# Editing a nanobody against an ArsR family regulator

The target is an ArsR family transcriptional regulator from Euryarchaeota, possibly a single domain of it.

Target sequence: MKKETIDLFFSTKTLQIFLKMDEEDYVANIRHKVGCMYSYTTAKMRAFEKLGLVTSERKGRVVWYKLTDRGRVLREKLKDLVEG

Starting nanobody, numbered sequentially like the target: EVQLVESGGGLVQTGGSLRLSCTASGSLSRFFNMGWYRQVPGTQYELVAGILSNGSIVYEDSVKGRFTISRDNAKNTLYLQMNSLKPEDTGMYYCAGIQVKYLRDSWGQGTQVTVSS

Co-folded model of the target and the binder:
């Protein structure tokens, strides 16, 4: 299993970032929701993009992230596991 | 608060076996995942073996084929069967899991595994 995938399933902060982001969101907003550093959140969003779970687009001075279909499906599966 | 208590560590010769146990003070169903971590020299912990609530299992490459993670929900216990041990497997082994409620980490105090050449 890739390091990024292990990090997603076995890191509380990584899970919180992935589960708490909106369908389309940006790092400053996400880190506020989770209570972690900007640079840490940026690194995790880039890891999610590497896994094909989000895409990014610059809109003005801000980079926006959007869940892919694969990311949305995975997030629903993870929510089911967390919430039961 | 769920407590995790490890046991089964010790000193063993190269090629030997150990079985680690991790007993929870409550139901294992409270965990989204559980795993065994070991401390590499320095400050980094690495996941050795993990199991998700849906039964999916993951192993670090260096232990595949030698270590087996399992759980017994009736006994609230997670196991790590370690076979064909090598000096490189020496370290402090921790049982840990992420609780479903609040997504909080629970960690044991660790059990030492020492593999002599």
């Amino acid at each position: 299993m890739k390091k990024e995938t292990i990090d997603l399933f076995f890191s509380t902060k990584t899970l919180q970032i992935f589960l708490k982001m909106d369908e389309e969101d940006y790092v400053a907003n996400i880190r506020h929701k989770v209570g972690c550093m900007y640079s840490y959140t940026t690194a995790k969003m880039r890891a999610f993009e590497k896994l094909g779970l989000v895409t990014s687009e610059r809109k003005g001075r801000v980079v926006w992230y959007k869940l892919t279909d694969r990311g949305r499906v995975l997030r629903e599966k993870l929510k089911d596991l967390v919430e039961g | 608060e769920v407590q995790l208590v490890e046991s089964g560590g010790g000193l063993v010769q190269t090629g030997g076996s150990l079985r680690l146990s991790c007993t929870a003070s409550g139901s294992l169903s409270r965990f989204f995942n559980m795993g065994w971590y070991r401390q590499v020299p320095g400050t980094q912990y690495e996941l050795v073996a993990g199991i998700l609530s849906n039964g999916s299992i993951v192993y670090e490459d260096s232990v595949k084929g030698r270590f087996t993670i399992s759980r017994d929900n009736a006994k609230n216990t997670l196991y790590l069967q370690m076979n064909s041990l090598k000096p490189e497997d020496t370290g402090m082994y921790y049982c840990a899991g992420i609780q479903v409620k609040y997504l909080r980490d629970s960690w044991g105090q660790g059990t030492q595994v020492t593999v002599s050449s």

Every structure and outcome here comes from a model's prediction, and none from an experiment.

## Ser29Thr and Val58Thr

The first candidate places threonines in the binder's CDR1 and CDR2. The starting design has no dependable pose, so neither old residue has known contacts.

Predicted affinity rises, and this becomes the parent sequence. Thr58 lies against the target's Ile6 and Phe10 and hydrogen bonds to its Asp7, while Thr29 finds no consistent partner. Threonine's methyl and hydroxyl plausibly suit that mixed patch, though neither edit is tested alone.

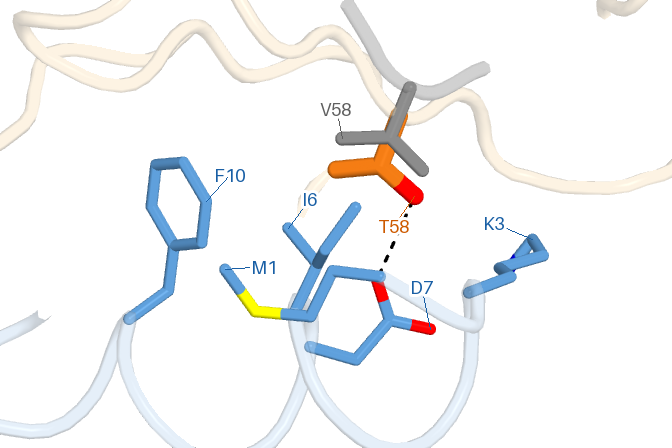
Val58Thr near the target's Lys3, Ile6, Asp7 and Phe10, with the old side chain gray, the new one orange and target residues blue. Dashes in these pictures mark polar contacts in a single prediction; the text counts only contacts that most of the models share.

## Asn33Arg

The binder's Asn33, in CDR1, hydrogen bonds to the backbone of the target's Phe9 and rests on Phe10.

Arginine is predicted to diminish binding sharply, and the parent sequence stays. No reliable pose remains, perhaps because a long, charged side chain fits poorly beside these aromatic residues.

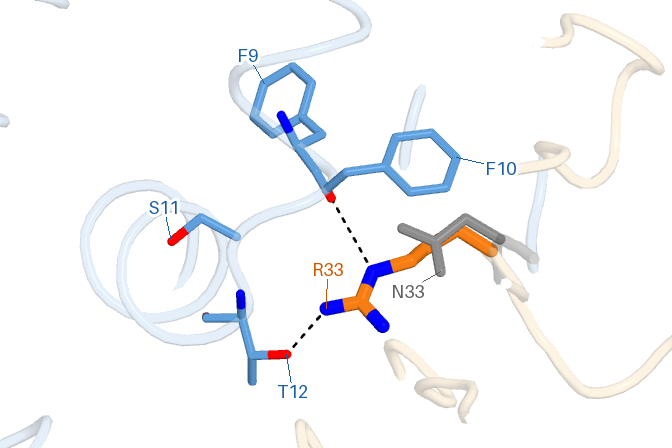
Asn33Arg with the target's Phe9, Phe10, Ser11 and Thr12.

## Phe32Gly

Next door, the binder's Phe32 nestles among the target's Leu15, Leu78, Leu81 and Val82.

Predicted affinity falls steeply, so the edit is dropped. The model can no longer place the binder with confidence. Glycine leaves nothing to cover this hydrophobic patch, which suggests that the ring is a major anchor.

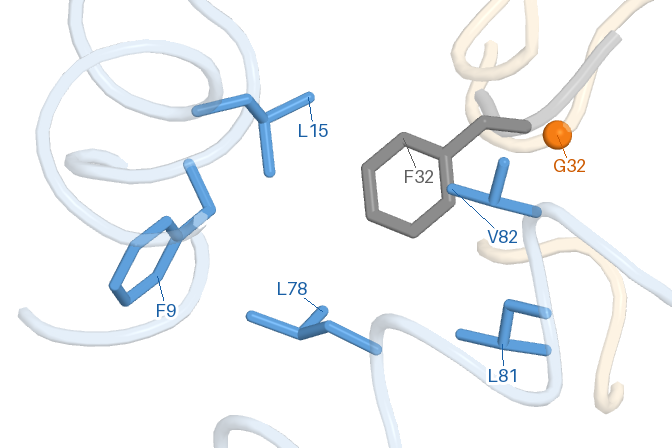
Phe32Gly with the target's Leu15, Leu78, Leu81 and Val82.

## Ile98Thr

In CDR3, the binder's Ile98 leans on the target's Ser11 and Thr12.

The swap is predicted to diminish binding and is not kept. Thr98 still touches the target's Thr12 and adds a hydrogen bond to it, but loses Ser11. The new bond apparently fails to repay the loss of isoleucine's larger nonpolar surface.

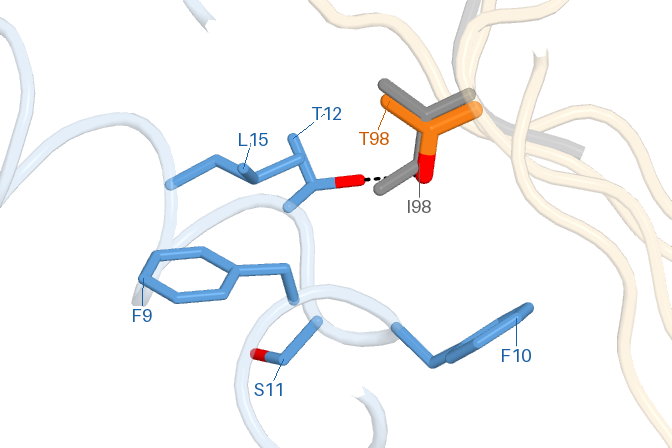
Ile98Thr with the target's Phe10, Ser11 and Thr12.

## Asn33Phe

This candidate puts an aromatic ring in place of the binder's Asn33, which meets the target's Phe9 backbone and Phe10.

A large fall in predicted affinity rules it out, and the pose becomes uncertain. Phenylalanine and arginine differ in chemistry but are both big, so space here may be limited.

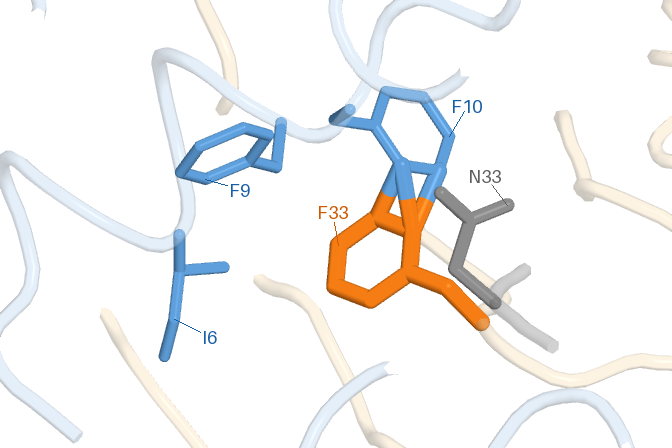
Asn33Phe with the target's Ile6, Phe9 and Phe10.

## Gly50Pro

The binder's Gly50, at the start of CDR2, only grazes the target's Phe10.

Proline is predicted to diminish binding greatly, leaving the parent sequence in place. No trustworthy pose emerges. Proline restricts the backbone and removes an amide hydrogen, so it may distort the strand or crowd the target's ring.

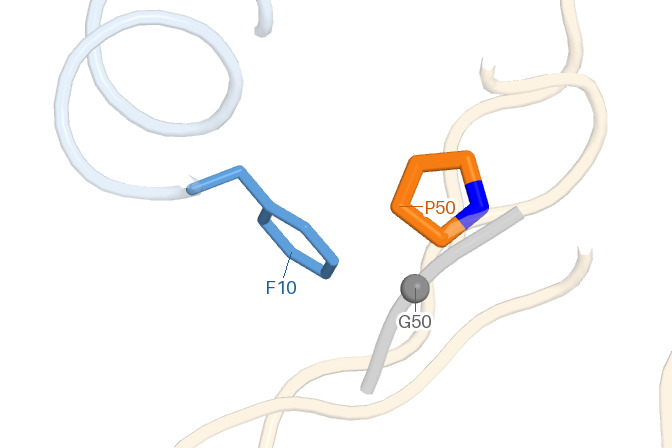
Gly50Pro beside the target's Phe10.

## Asn33Val and Asn54Val

Both of these binder asparagines meet the target: Asn33 at Phe9 and Phe10, and Asn54, in CDR2, at Leu81.

Predicted affinity falls, and the pair is set aside. The candidate has no settled pose. Valine would give up the backbone hydrogen bond at position 33, perhaps without reaching far enough to compensate, but the edit at 54 could equally be responsible.

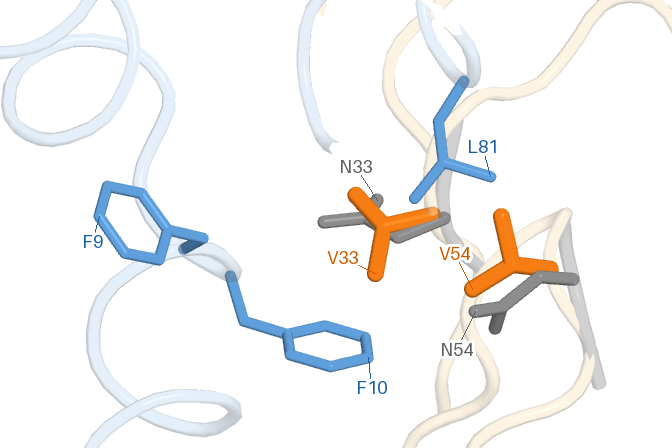
Asn33Val and Asn54Val, laid onto the earlier design's pose, with the target's Phe9, Phe10 and Leu81.

## Leu52Ile and Asp105Leu

The binder's Leu52, in CDR2, sits against the target's Ile6 and Phe10. Its Asp105, in CDR3, hydrogen bonds to the target's Thr12.

Together the edits are predicted to diminish binding severely, and neither is retained. The pose is no longer well defined. Leucine cannot make aspartate's hydrogen bond and isoleucine branches closer to the backbone, so either change might do the damage.

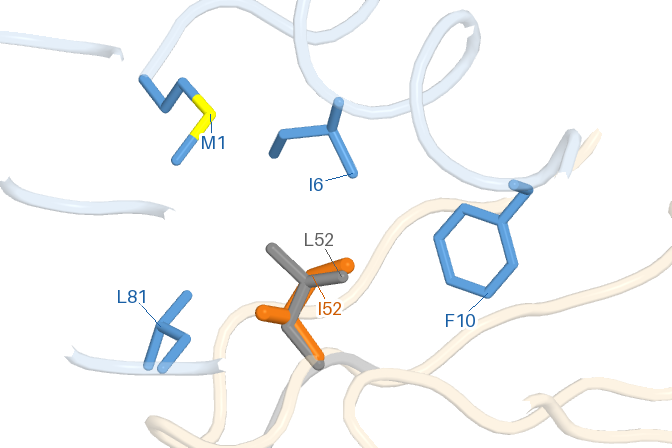
Leu52Ile, laid onto the earlier design's pose, with the target's Met1, Ile6, Phe10 and Leu81.

## Thr58Ile and Tyr59Val

In CDR2, the binder's Thr58 contacts the target's Ile6 and Phe10 and hydrogen bonds to Asp7. The neighboring Tyr59 uses its backbone to bond with the target's Lys3.

Predicted affinity falls, so the parent sequence stands. The model cannot settle on a pose. Losing the hydroxyl at 58 is one plausible cause, though it cannot be separated from the change at 59.

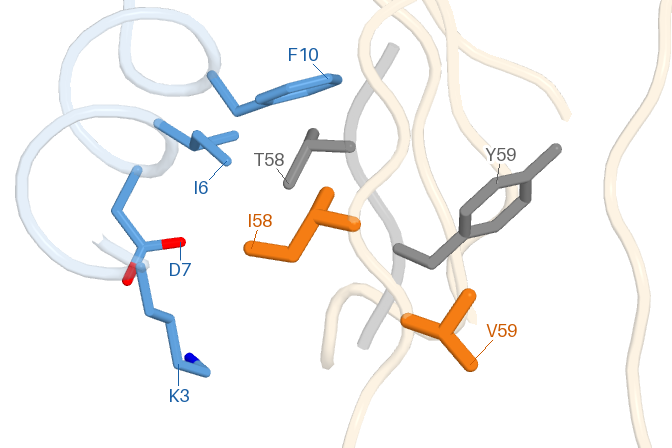
Thr58Ile and Tyr59Val with the target's Lys3, Ile6, Asp7 and Phe10.

## Leu103Tyr

The binder's Leu103 reaches from CDR3 to the target's Leu15, Gln16 and Val82.

With tyrosine, predicted affinity falls and the candidate is discarded. Its placement on the target is uncertain. The longer, rigid ring may be too bulky for the space that leucine occupies.

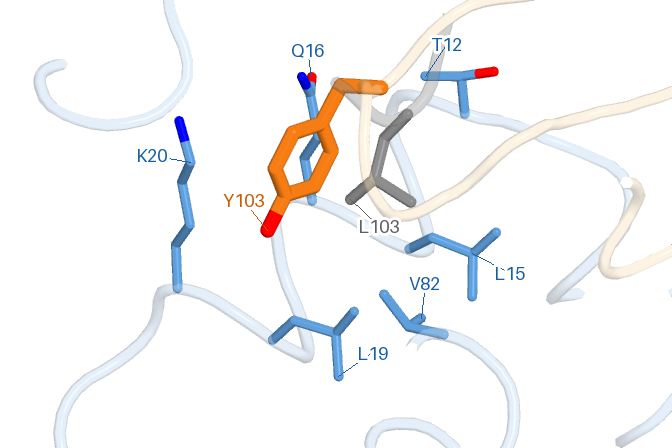
Leu103Tyr with the target's Leu15, Gln16 and Val82.

## Val100Ala

Also in CDR3, the binder's Val100 rests against the target's Val82.

Trimming it is predicted to boost binding, and this is the new parent sequence. Ala100 keeps the same partner. Elsewhere, the binder's Thr29 gains hydrogen bonds to the target's Glu83, including one between backbones, and Phe32 reaches the target's Leu19. Meanwhile Phe32 and Asn54 lose the target's Leu81, and Leu103 loses its Leu15. A smaller side chain may let the loops settle more comfortably.

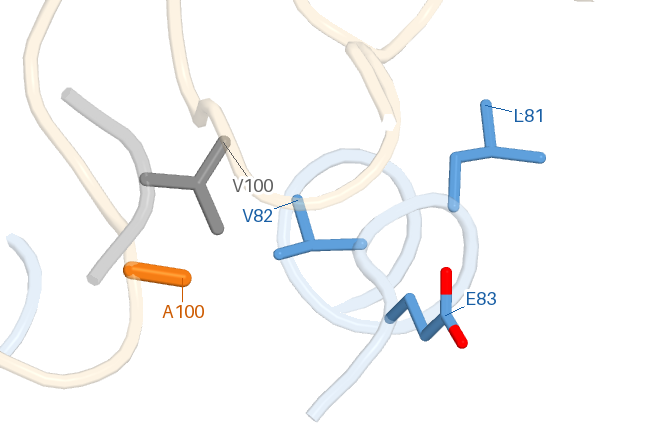
Val100Ala with the target's Leu81, Val82 and Glu83.

## Ser53Gln and Ile57Met

In CDR2, the binder's Ser53 hydrogen bonds to the backbone of the target's Leu78, while Ile57 just brushes the target's Ile6.

The pair is predicted to diminish binding and goes no further. Gln53 trades the hydrogen bond for contact with the target's Leu81, and Met57 remains marginal. The binder's Phe32 regains Leu81 but loses Leu19, and Thr29 loses its bonds to the target's Glu83. Glutamine's length may nudge CDR1 aside, although methionine could contribute too.

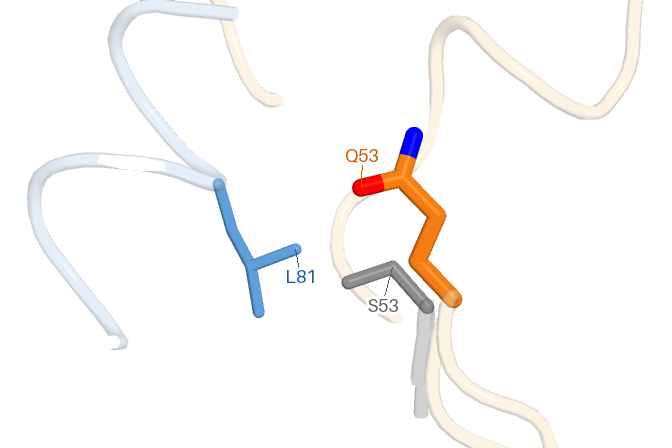
Ser53Gln beside the target's Leu81, with the old binder laid onto the new pose.

## Asn33Ile

The binder's Asn33 still bonds to the target's Phe9 backbone and touches Phe10. This candidate makes it isoleucine.

Predicted affinity rises dramatically, and the edit joins the parent sequence. The pose shifts, with Ile33 against the target's Ile6 and Phe10. The binder's framework residue Tyr37 now meets Phe10 and hydrogen bonds to the target's Asp7. The binder's Phe32 exchanges the target's Leu19 for Leu81, and Thr29 lets go of Glu83.

Isoleucine may offer the right amount of nonpolar surface, being more compact than arginine or phenylalanine and longer than valine. That comparison is loose, since those edits predate Ala100 and valine came with a second edit.

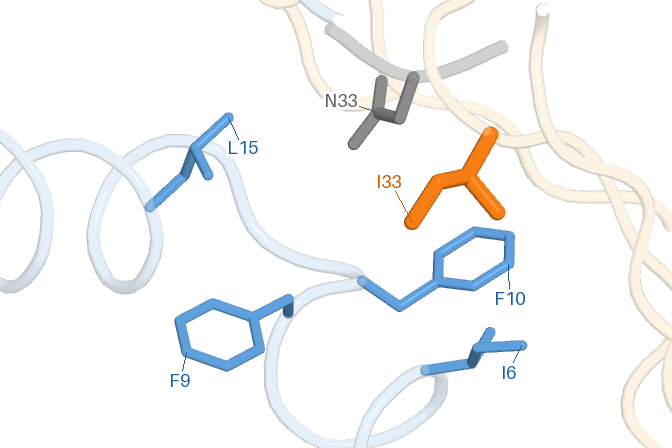
Asn33Ile with the target's Ile6, Phe9, Phe10 and Leu15.

## Tyr59Leu

In the shifted pose, the binder's Tyr59 has only glancing contact with the target's Lys3.

Predicted affinity holds about level, and the parent sequence is unchanged. Leu59 is just as peripheral, which suggests that the ring adds little to this interface.

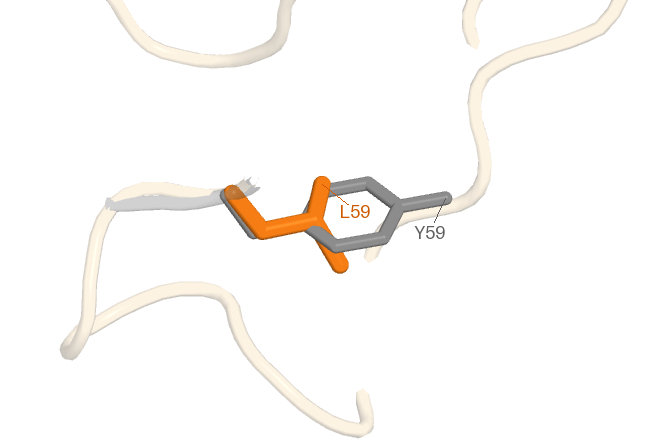
Tyr59Leu, with no target residue close enough to be drawn.

## Leu52Lys

The binder's Leu52 now only skims the target's Met1 and Leu81.

Lysine brings a steep fall in predicted affinity and is rejected. No dependable pose survives. Such light contacts hardly explain the size of the loss, but a charge may be costly beside the hydrophobic interface, or leucine may help hold CDR2 in shape.

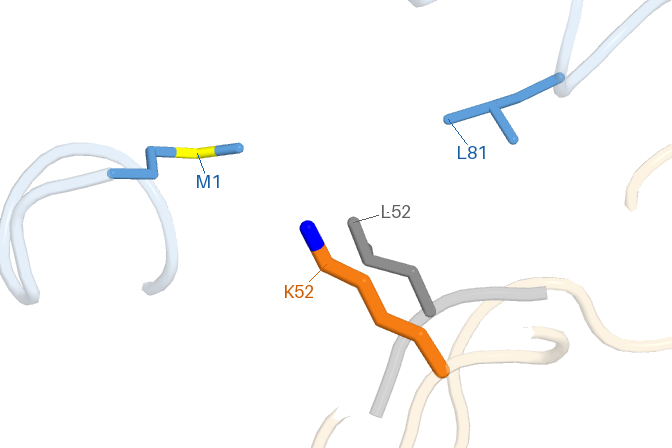
Leu52Lys with the target's Met1 and Leu81.

## Gln99Tyr

The binder's Gln99, in CDR3, makes faint contact with the target's Thr12.

This edit is predicted to diminish binding, so glutamine stays. Tyr99 has no lasting partner. The binder's Ile98 gains the target's Leu15 and its Leu103 moves from Gln16 to Val82, while its Leu47 and Lys101 lose the target's Ile6 and Glu83, respectively. The effect looks indirect, perhaps through a rearranged CDR3.

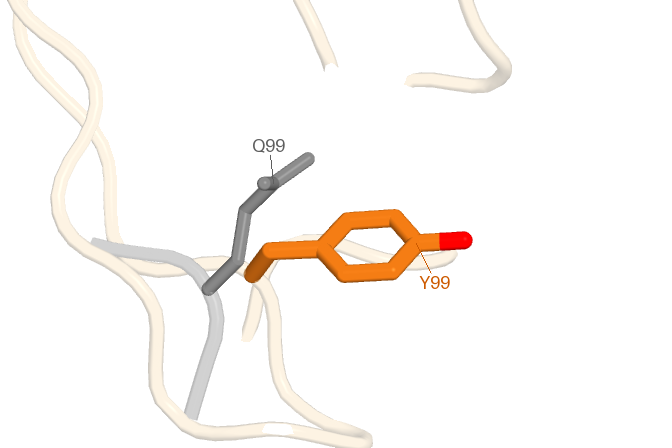
Gln99Tyr, with no target residue near enough to be drawn.

## Leu103Asn

At this point the binder's Leu103 lies against the target's Gln16.

Predicted affinity is essentially unchanged, and the parent sequence keeps leucine. Asn103 hydrogen bonds to the target's Thr12 instead, and the binder's Leu52 picks up the target's Ile6. Set beside the tyrosine result, this hints that size matters more than polarity here.

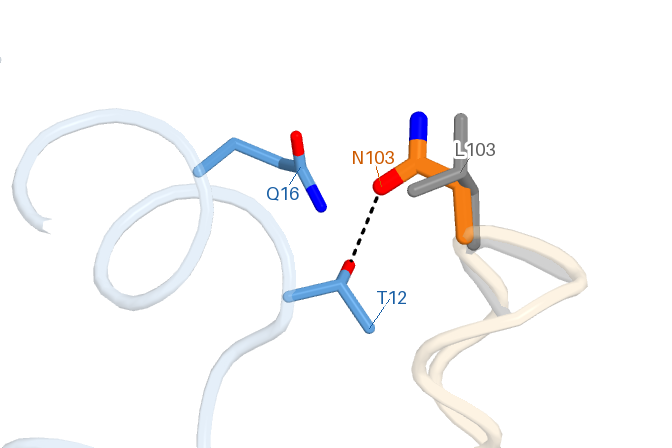
Leu103Asn with the target's Thr12 and Gln16.

## Ser53Asn

The binder's Ser53 now sits at the very edge of the target's Leu81.

Asparagine makes no real difference to predicted binding and is not adopted. It does form a hydrogen bond with the Leu81 backbone, but at the rim such a bond may merely replace one with water.

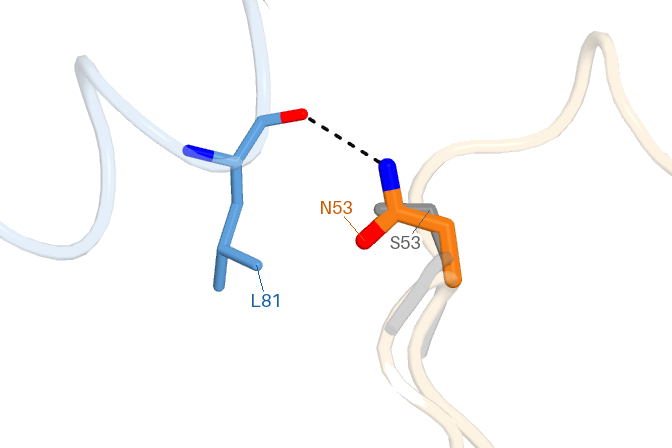
Ser53Asn beside the target's Leu81.

## Arg104Asn

In CDR3, the binder's Arg104 is only marginally in touch with the target's Thr12.

Predicted affinity falls, and arginine remains. Asn104 is equally marginal, so its own contacts do not explain the result. The binder's Lys101 gains a backbone hydrogen bond to the target's Val82 but loses contact with Glu83, and Leu103 gains the target's Thr12 and Val82. Perhaps more telling, the binder's Phe32 loses the target's Leu78 and its Ile33 loses Ile6, loosening both hydrophobic anchors.

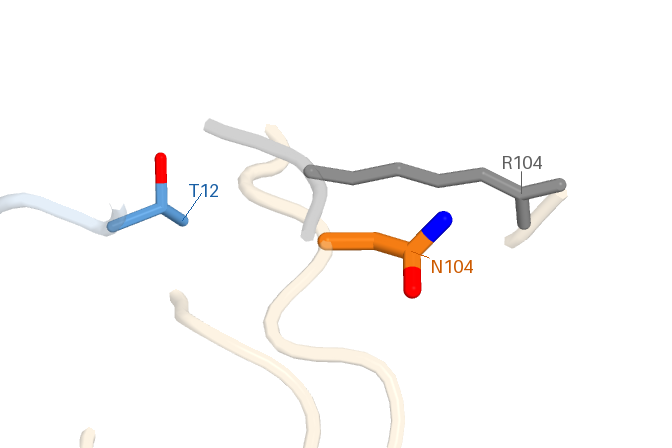
Arg104Asn beside the target's Thr12.

## The final design

The best design is the parent sequence established by Asn33Ile, which also carries Ser29Thr, Val58Thr and Val100Ala. Its predicted affinity is far above that of the start, and its interface is modelled with confidence.

Final sequence: EVQLVESGGGLVQTGGSLRLSCTASGSLTRFFIMGWYRQVPGTQYELVAGILSNGSITYEDSVKGRFTISRDNAKNTLYLQMNSLKPEDTGMYYCAGIQAKYLRDSWGQGTQVTVSS

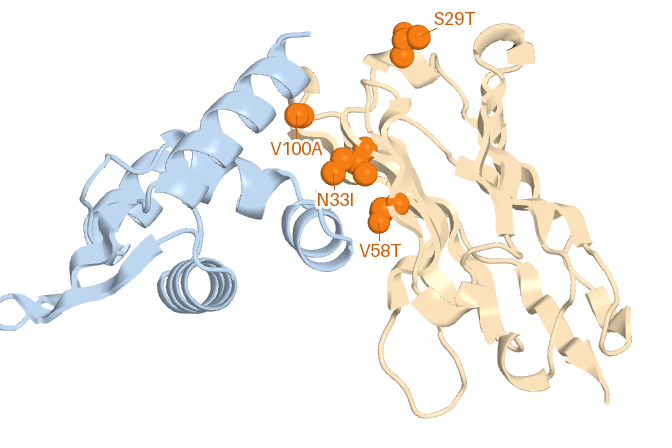
The whole final complex, with the target pale blue, the binder pale orange and side chains that differ from the start as orange spheres.

## What this target wants from a binder

The predictions favor covering two hydrophobic patches. The target's Leu15, Leu78, Leu81 and Val82 take a large nonpolar side chain, the binder's Phe32. The target's Ile6 and Phe10 favor a medium, branched one, the binder's Ile33. The binder's Tyr37, Leu47, Ala96 and Ile98 also surround Phe10, so the framework carries part of the interface.

Polar contacts border these patches, with the binder's Tyr37 bonding to the target's Asp7, Asp105 to Thr12, and Lys101 to the Glu83 backbone. The binder's Thr58 covers the target's Lys3 and Ile6, and a small Ala100 is favored beside the target's Val82. Binder positions 53, 59 and 103 show some tolerance, but extra hydrogen bonds from 53 or 103 bring no predicted gain.

On the binder, the predictions argue against removing the ring at 32, bulky residues at 33 or 103, proline at 50, lysine at 52 and threonine at 98. They also favor keeping Gln99 and Arg104, which scarcely meet the target but may position the residues that do.